Mutating an antibody Fv against a Poribacteria DUF433 protein

The target is a DUF433 domain-containing protein from a Poribacteria bacterium, possibly one domain of it. The structures and effects described here are model predictions, untested by experiment.

Target sequence: MKKSMNKVNKMPKRTYKRVNLGKYIVADPYICHGKPTFKGTRKMVHCLIEAFESGFSIDELVDEAELPRAAIVEAIELAAKAVKKYYSVPYPKPKPIEEVIKEEAASSGGVTAGDKG

Starting Fv: VH: DVQLQESGPSLVKPSQTLSLTCSVTGDSISSDSWSWIRKFPGNRLEYMGYVDSDGETYYNPSLKSRISITRDTSKNQYYLDLNSVTTEDTATYYCANHESGYWGQGTLVTVSA VL: DIVLTQSPATLSVTPGNSVSLSCRASQSLENSIHWYQQKSHESPRLLIKYLLIRASGIPSRFRGRGRGTRFRLSINSVETEDFGMYFCQQSFDPPYTFGGGTKLEIK

Co-folded model of the target and the binder:
Amino acid sequence: MKKSMNKVNKMPKRTYKRVNLGKYIVADPYICHGKPTFKGTRKMVHCLIEAFESGFSIDELVDEAELPRAAIVEAIELAAKAVKKYYSVPYPKPKPIEEVIKEEAASSGGVTAGDKG
Amino acid sequence: DVQLQESGPSLVKPSQTLSLTCSVTGDSISSDSWSWIRKFPGNRLEYMGYVDSDGETYYNPSLKSRISITRDTSKNQYYLDLNSVTTEDTATYYCANHESGYWGQGTLVTVSA
Amino acid sequence: DIVLTQSPATLSVTPGNSVSLSCRASQSLENSIHWYQQKSHESPRLLIKYLLIRASGIPSRFRGRGRGTRFRLSINSVETEDFGMYFCQQSFDPPYTFGGGTKLEIK
């Protein structure tokens, strides 16, 4: 009997890959449900970012969150990259300068020579 | 502005199954973890279990043979079934969202013959 | 299971004074500790999540801190609306567990 190509026994497997996000930060599918954490810990990067909203300075977080200053800086850099990557919108590209110049020359220099018929 | 509301019976007889529903508004239950917690007389809180965004469950080992947590994402509801209850299961039952910290108002369930 | 031990069981304070409530864990929690307030006839209210972060709408007089296995909730200049029960809760390893609570009451 032929196998059904629609049965669950042919479903593609999910790829569970650990992603290195920097010197101090990793997204490991087996830690904190894949949310970015500081390497060697279960401290989630987004929780550290929220701590600034609660009024903590970087120096306070070095002590209170027990993280190297460089790790905190890396978390801030990662957040900035994520904002740029995920929330930028399409923009119209400006015309090349040569095209603008050519259009202006044709408009002004060709009016009597046959632009209008 | 997530809101949770427990519903179900307030009185259950020993040996029966306690069944509760949590109705969630303001967020999808597919996107987070959703918990059942109970408070016994005397102010002791017990975390009973949760269902996560993938529909996977975790149960407190003290309840593992008696507890079931399920969900219906089309109704945006999740459920608690606790089998073979005794008077020691008398408690106020809360549903709660783990990440946001929102809790329902709680429902007192008394187990009494 | 991770055991959370809260002390003292009851803490009496005059409004305007500051207090510190203790929660000790049977193992390191890193930052996976949370604090709830529960007043009579109300549901628990999240005060602090993940050790340091105040929940939305929580006044700045509430502050969490700690390291290793020892954690504290500070309330600077206690107000009359602050009296009630306070619970710590861990989410480091399932099953998640609660402390036994500290009752904050008027002197």

Binder residues carry H: for the heavy chain or L: for the light, and target residues have no prefix. Numbering is sequential along each chain.

The starting design sits on the target through its light chain. CDR-L2 lies against a helical surface: L:Tyr50 packs on Met44 and Cys47, L:Leu52 on Phe56 and Glu64, and L:Ile53 on Cys47, Glu50 and Ala51, while L:Arg54 hydrogen-bonds to Ser54. Framework residues form salt bridges, L:Lys49 with Glu50, L:Arg65 with Glu64, and L:Arg67 with Asp63 and Glu66. CDR-L1 and CDR-L3 meet the loop around Arg42. Each mutant is made from, and compared with, the best design so far, called the incumbent.

Mutant 1. Changing L:asparagine 31 to aspartate in CDR-L1 decreases predicted affinity. The asparagine packs on Lys43, whereas the aspartate only grazes Arg42 and Lys43, and the pose shifts. An acid looks well matched to this basic loop, but no salt bridge forms to offset the lost packing.

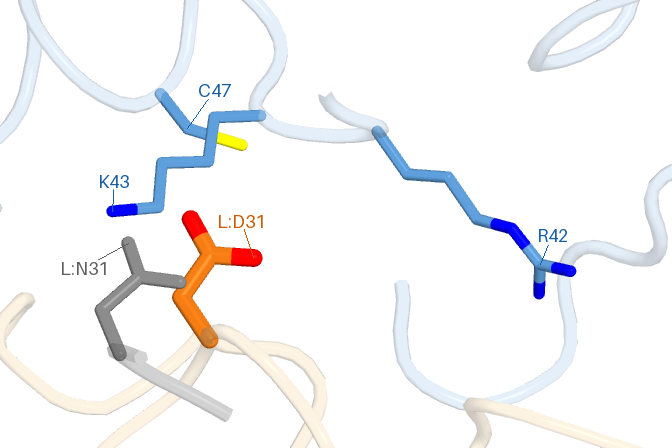
L:Asn31 to aspartate near Arg42, Lys43 and Cys47, with the old side chain gray, the new one orange and target residues blue. Throughout, dashed lines are the polar contacts of just the one model drawn; the text follows the consensus of the predictions, so the two can differ.

Mutant 2. The mutation H:aspartate 32 to asparagine, in CDR-H1, is predicted to be harmless. Neither residue keeps contact with the target, so the charge seems unimportant. The incumbent stays.

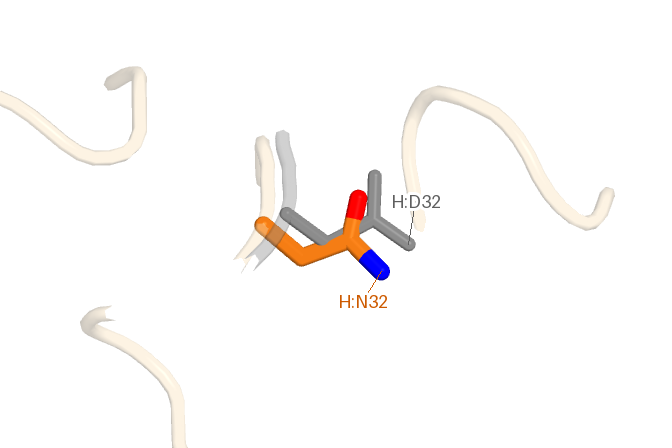
H:Asp32 to asparagine, with no target residue close enough to draw.

Mutant 3. For L:isoleucine 53 to tyrosine in CDR-L2, the predicted effect is strongly negative. Isoleucine fits against Cys47, Glu50 and Ala51, but with tyrosine the complex cannot be placed reliably. The ring is probably too large for a position so close to the helix.

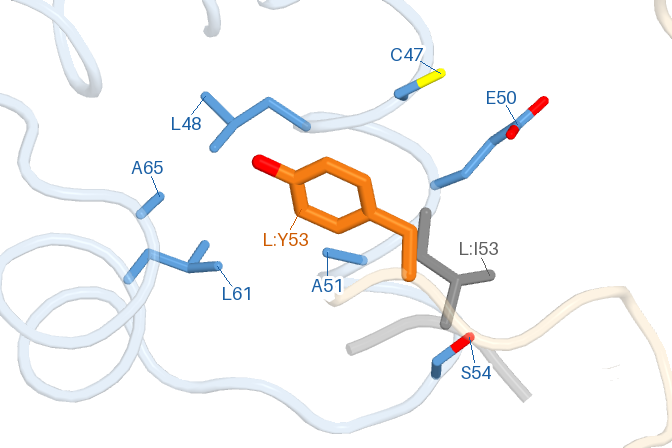
L:Ile53 to tyrosine, with Cys47, Glu50, Ala51 and Ser54 among the surrounding residues.

Mutant 4. Combining L:leucine 52 to asparagine with L:isoleucine 53 to serine is predicted to be harmful. L:Asn52 keeps Phe56 but loses Glu64, and L:Ser53 trades its packing for a hydrogen bond to the Cys47 backbone. The pose moves and L:Arg65 gains a salt bridge with Glu60. These polar gains apparently cannot replace hydrophobic packing, though the cost of each mutation is unknown.

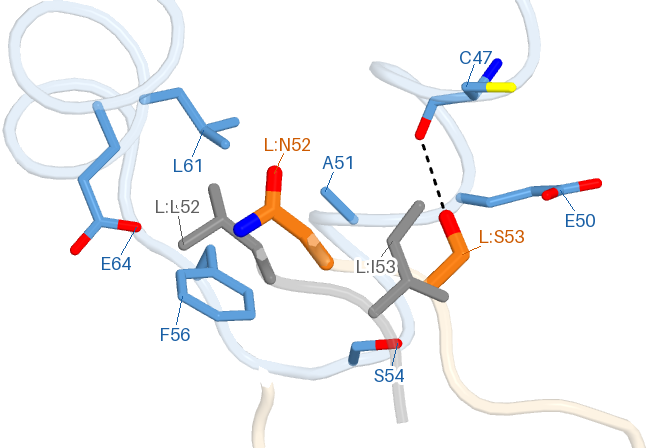
L:Leu52 to asparagine and L:Ile53 to serine, near Cys47, Ala51, Phe56 and Glu64.

Mutant 5. With L:aspartate 93 to serine in CDR-L3, predicted affinity decreases. The aspartate forms a salt bridge with Arg42, while the short, neutral serine has no lasting contact. The lost charge pair is the likely cause.

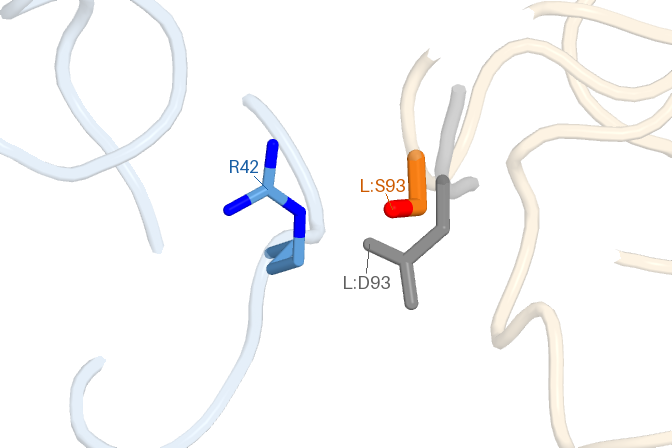
L:Asp93 to serine beside Arg42.

Mutant 6. Together, L:glutamate 30 to glycine in CDR-L1 and L:tyrosine 50 to phenylalanine in CDR-L2 are predicted to be very harmful. In the incumbent, L:Glu30 packs on Thr41 and Arg42 and hydrogen-bonds to the Arg42 backbone, and L:Tyr50 covers Met44 and Cys47. The mutant lacks the glutamate side chain and the tyrosine hydroxyl, and has no dependable binding pose. Either loss, or both, could be responsible.

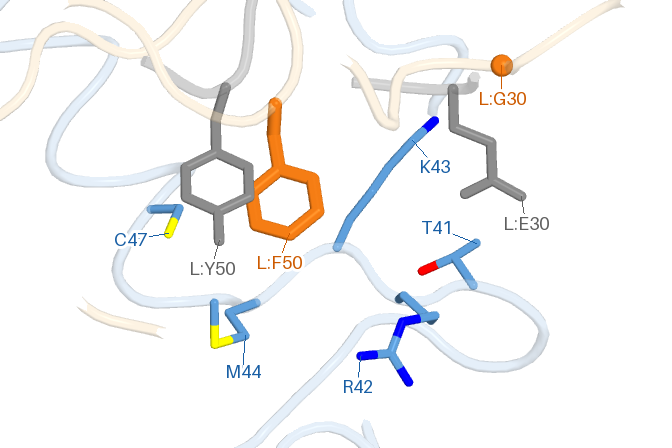
L:Glu30 to glycine and L:Tyr50 to phenylalanine, alongside Thr41, Arg42, Met44 and Cys47.

Mutant 7. The predicted effect of L:isoleucine 53 to valine is positive. Valine packs on the same Cys47, Glu50 and Ala51, so the contacts alone do not explain the gain. It may fit a tight space more easily, staying branched and nonpolar while one carbon smaller, which agrees with the tyrosine and serine mutants. This becomes the incumbent.

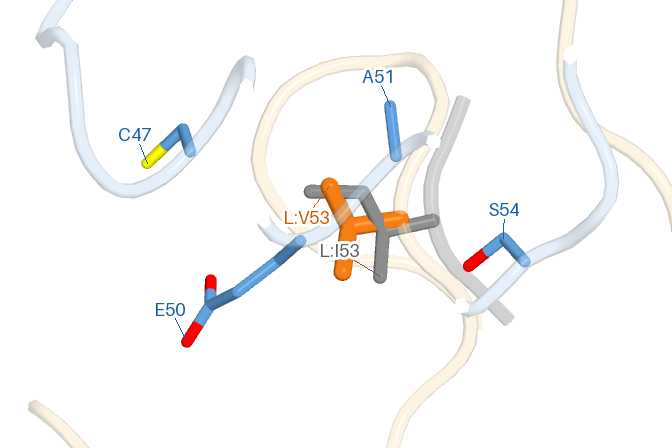
L:Ile53 to valine near Cys47, Glu50, Ala51 and Ser54.

Mutant 8. Pairing L:serine 91 to aspartate with L:phenylalanine 92 to tryptophan in CDR-L3 increases predicted affinity. Position 91 has no stable contact before or after. L:Trp92, like the phenylalanine, packs on Arg42 and hydrogen-bonds to it through its own backbone, in a shifted pose. A broader ring could cover the arginine better, but this mutant cannot separate the two mutations. Both join L:Val53 in the new incumbent.

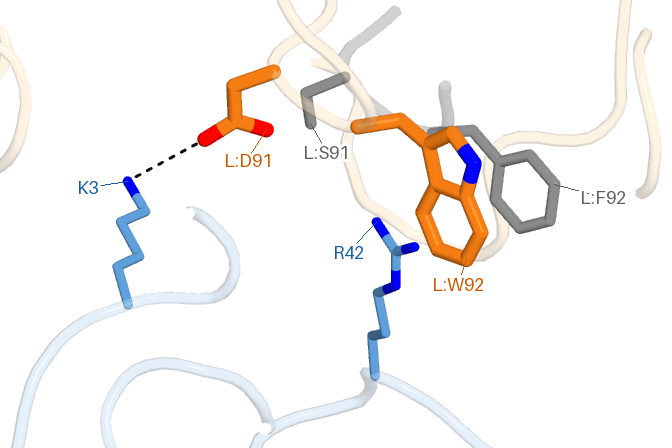
L:Phe92 to tryptophan and L:Ser91 to aspartate, with Lys3 and Arg42.

Mutant 9. Switching H:aspartate 52 to leucine in CDR-H2 leaves predicted affinity about level. The aspartate has no regular partner, and the leucine merely brushes His33 as the pose shifts, probably too lightly to matter.

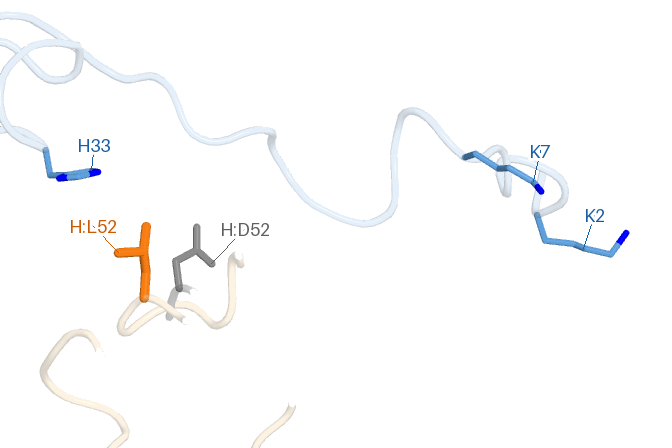
H:Asp52 to leucine, with Lys2, Lys7 and His33.

Mutant 10. The predicted effect of H:serine 53 to tyrosine in CDR-H2, together with L:aspartate 91 to serine, is neutral. The pose shifts and the tyrosine skims His33, where serine had no steady contact. L:91 remains unengaged. Reverting it at no evident cost hints that L:Trp92 supplied the earlier gain, although the tyrosine could mask a loss. The incumbent keeps L:Asp91.

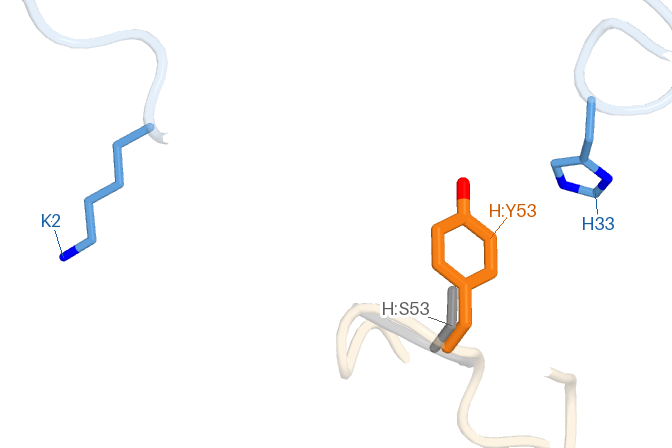
H:Ser53 to tyrosine, with Lys2 and His33.

Mutant 11. In CDR-H3, H:histidine 98 to glycine is predicted to be harmless. The histidine holds no contact, so there is little to lose, and in the altered pose glycine only just reaches Met1 and Lys2.

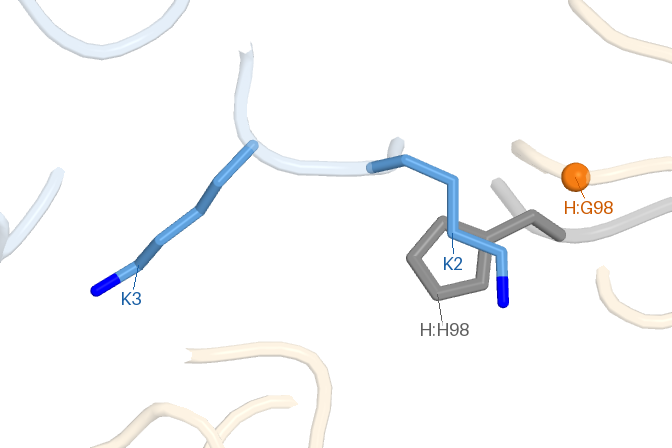
H:His98 to glycine, with Lys2 and Lys3.

Mutant 12. Predicted affinity hardly changes with H:tyrosine 50 to asparagine in CDR-H2. The pose moves, but neither the ring nor the smaller amide engages the target consistently.

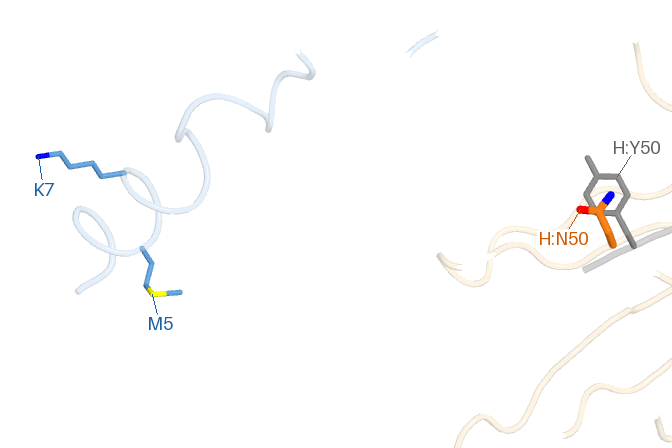
H:Tyr50 to asparagine, with Met5 and Lys7.

Mutant 13. Joining H:serine 33 to glutamine in CDR-H1 with H:histidine 98 to tyrosine has a neutral predicted effect. Both side chains grow and the pose shifts, yet neither position has a steady partner before or after.

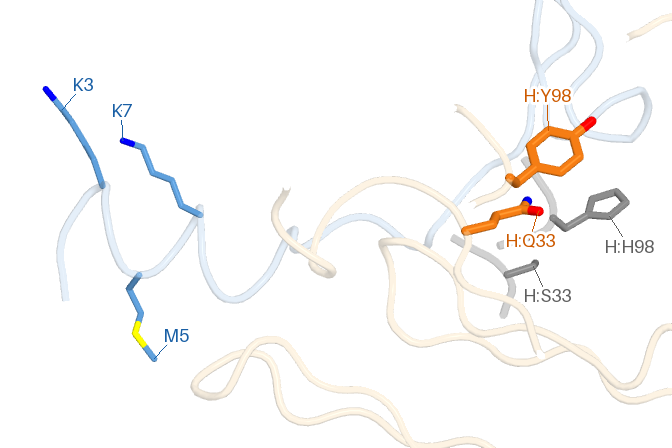
H:Ser33 to glutamine and H:His98 to tyrosine, with Lys3, Met5 and Lys7.

Mutant 14. Alone, H:histidine 98 to tyrosine is predicted to make little difference. Again the pose changes without a lasting contact. Since glycine, histidine and tyrosine fare alike, size seems unimportant here.

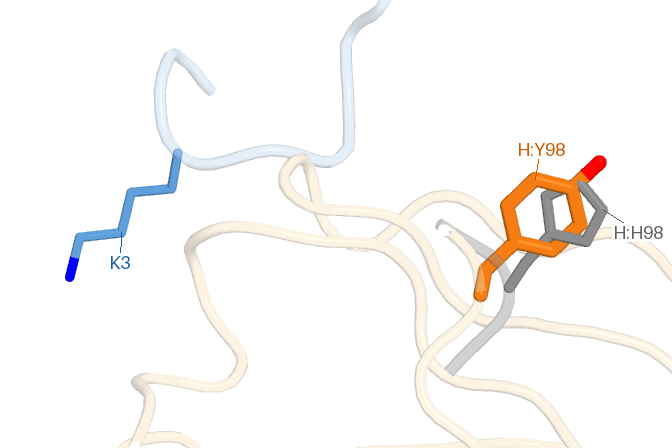
H:His98 to tyrosine, with Lys3.

Mutant 15. Changing H:serine 53 to arginine leaves predicted affinity much as it is. Arginine, like serine, finds no stable partner. The shifted pose lets H:Glu99 form a salt bridge with Lys35, but this brings no clear benefit, and the incumbent stands.

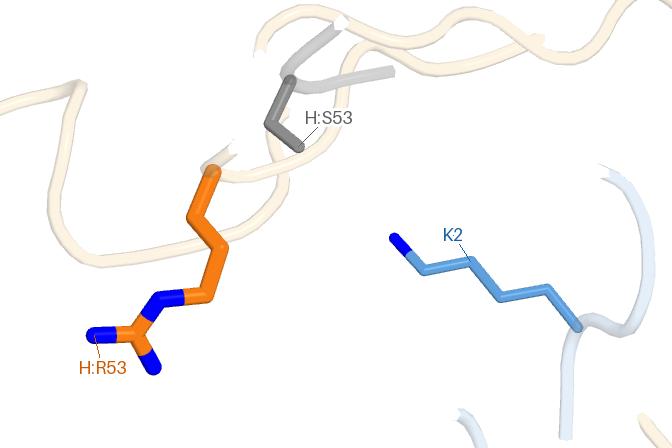
H:Ser53 to arginine, with Lys2.

Mutant 16. With L:leucine 51 to tyrosine in CDR-L2, predicted affinity decreases sharply. Leucine has only glancing contact with Glu64. Tyrosine hydrogen-bonds to that residue's backbone, and the L:Gly66 backbone also gains a hydrogen bond to Glu64. However, the pose shifts, L:Leu52 loses its packing on Ala65, and L:Arg65 no longer packs on Glu64. The ring seems to push its neighbours out of place, costing more than the new bonds return.

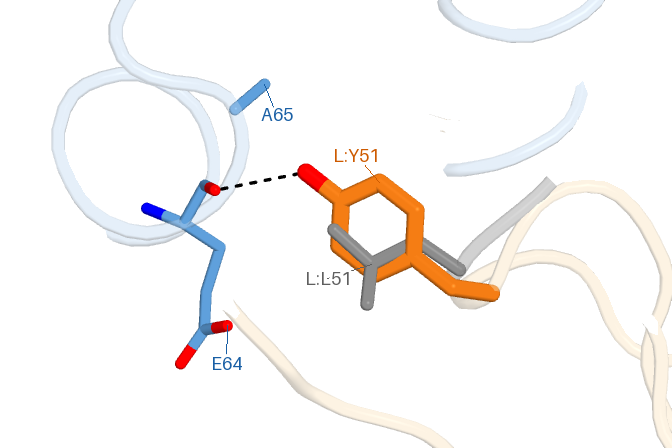
L:Leu51 to tyrosine beside Glu64 and Ala65.

Mutant 17. The combination of L:leucine 52 to methionine and, in CDR-L3, L:tyrosine 96 to tryptophan has a negative predicted effect. Methionine keeps Phe56 but exchanges Glu64 and Ala65 for Ala51 and Leu61. In the shifted pose L:Val53 regains Cys47, while the L:Lys49 salt bridge with Glu50 and the packing of L:Arg65 on Glu64 disappear. Position 96 stays out of steady contact, which makes the longer, flexible methionine the likelier cause, though an indirect effect of tryptophan remains possible.

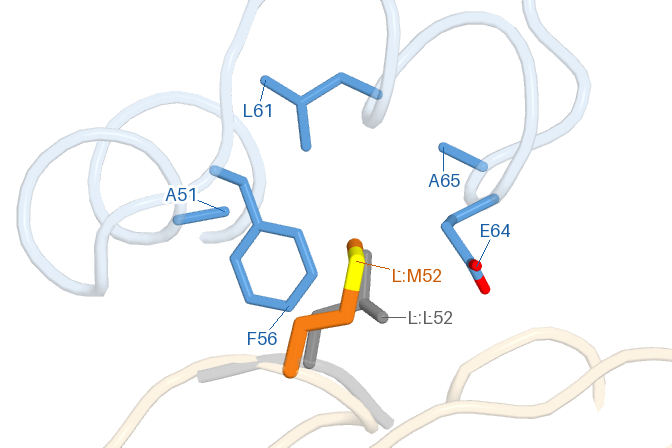
L:Leu52 to methionine among Ala51, Phe56, Leu61, Glu64 and Ala65.

The best design is mutant 8, carrying L:Val53, L:Asp91 and L:Trp92. Its predicted affinity is far above that of the start, and its interface is modelled with confidence.

Final Fv: VH: DVQLQESGPSLVKPSQTLSLTCSVTGDSISSDSWSWIRKFPGNRLEYMGYVDSDGETYYNPSLKSRISITRDTSKNQYYLDLNSVTTEDTATYYCANHESGYWGQGTLVTVSA VL: DIVLTQSPATLSVTPGNSVSLSCRASQSLENSIHWYQQKSHESPRLLIKYLLVRASGIPSRFRGRGRGTRFRLSINSVETEDFGMYFCQQDWDPPYTFGGGTKLEIK

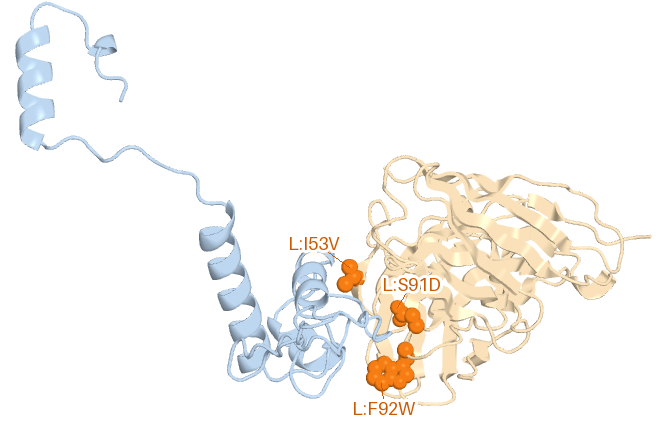
The final complex, with the target pale blue, the binder pale orange and the side chains that differ from the start as orange spheres.

For this target, the predictions favor an interface carried by the light chain. The helical surface wants closely sized nonpolar side chains: valine at L:53 against Glu50 and Ala51, and leucine at L:52 against Phe56, Glu64 and Ala65, with leucine retained at L:51 and L:Tyr50 covering Met44 and Cys47. Around it, the favored design keeps L:Lys49, L:Arg65 and L:Arg67 opposite the target's acids, L:Arg54 on Ser54 and L:Arg63 on Phe56, though none of these was mutated. Arg42 wants an acid at L:93 and probably a large aromatic ring at L:92, with L:Glu30 bonded to its backbone and L:Asn31 preserved nearby.

The predictions argue against tyrosine at L:51 or L:53, making L:52 and L:53 polar together, aspartate at L:31, and removing the L:Glu30 side chain along with the L:Tyr50 hydroxyl. New hydrogen bonds that come at the expense of packing are a poor trade here, and the heavy-chain mutations tried offer no clear predicted gain.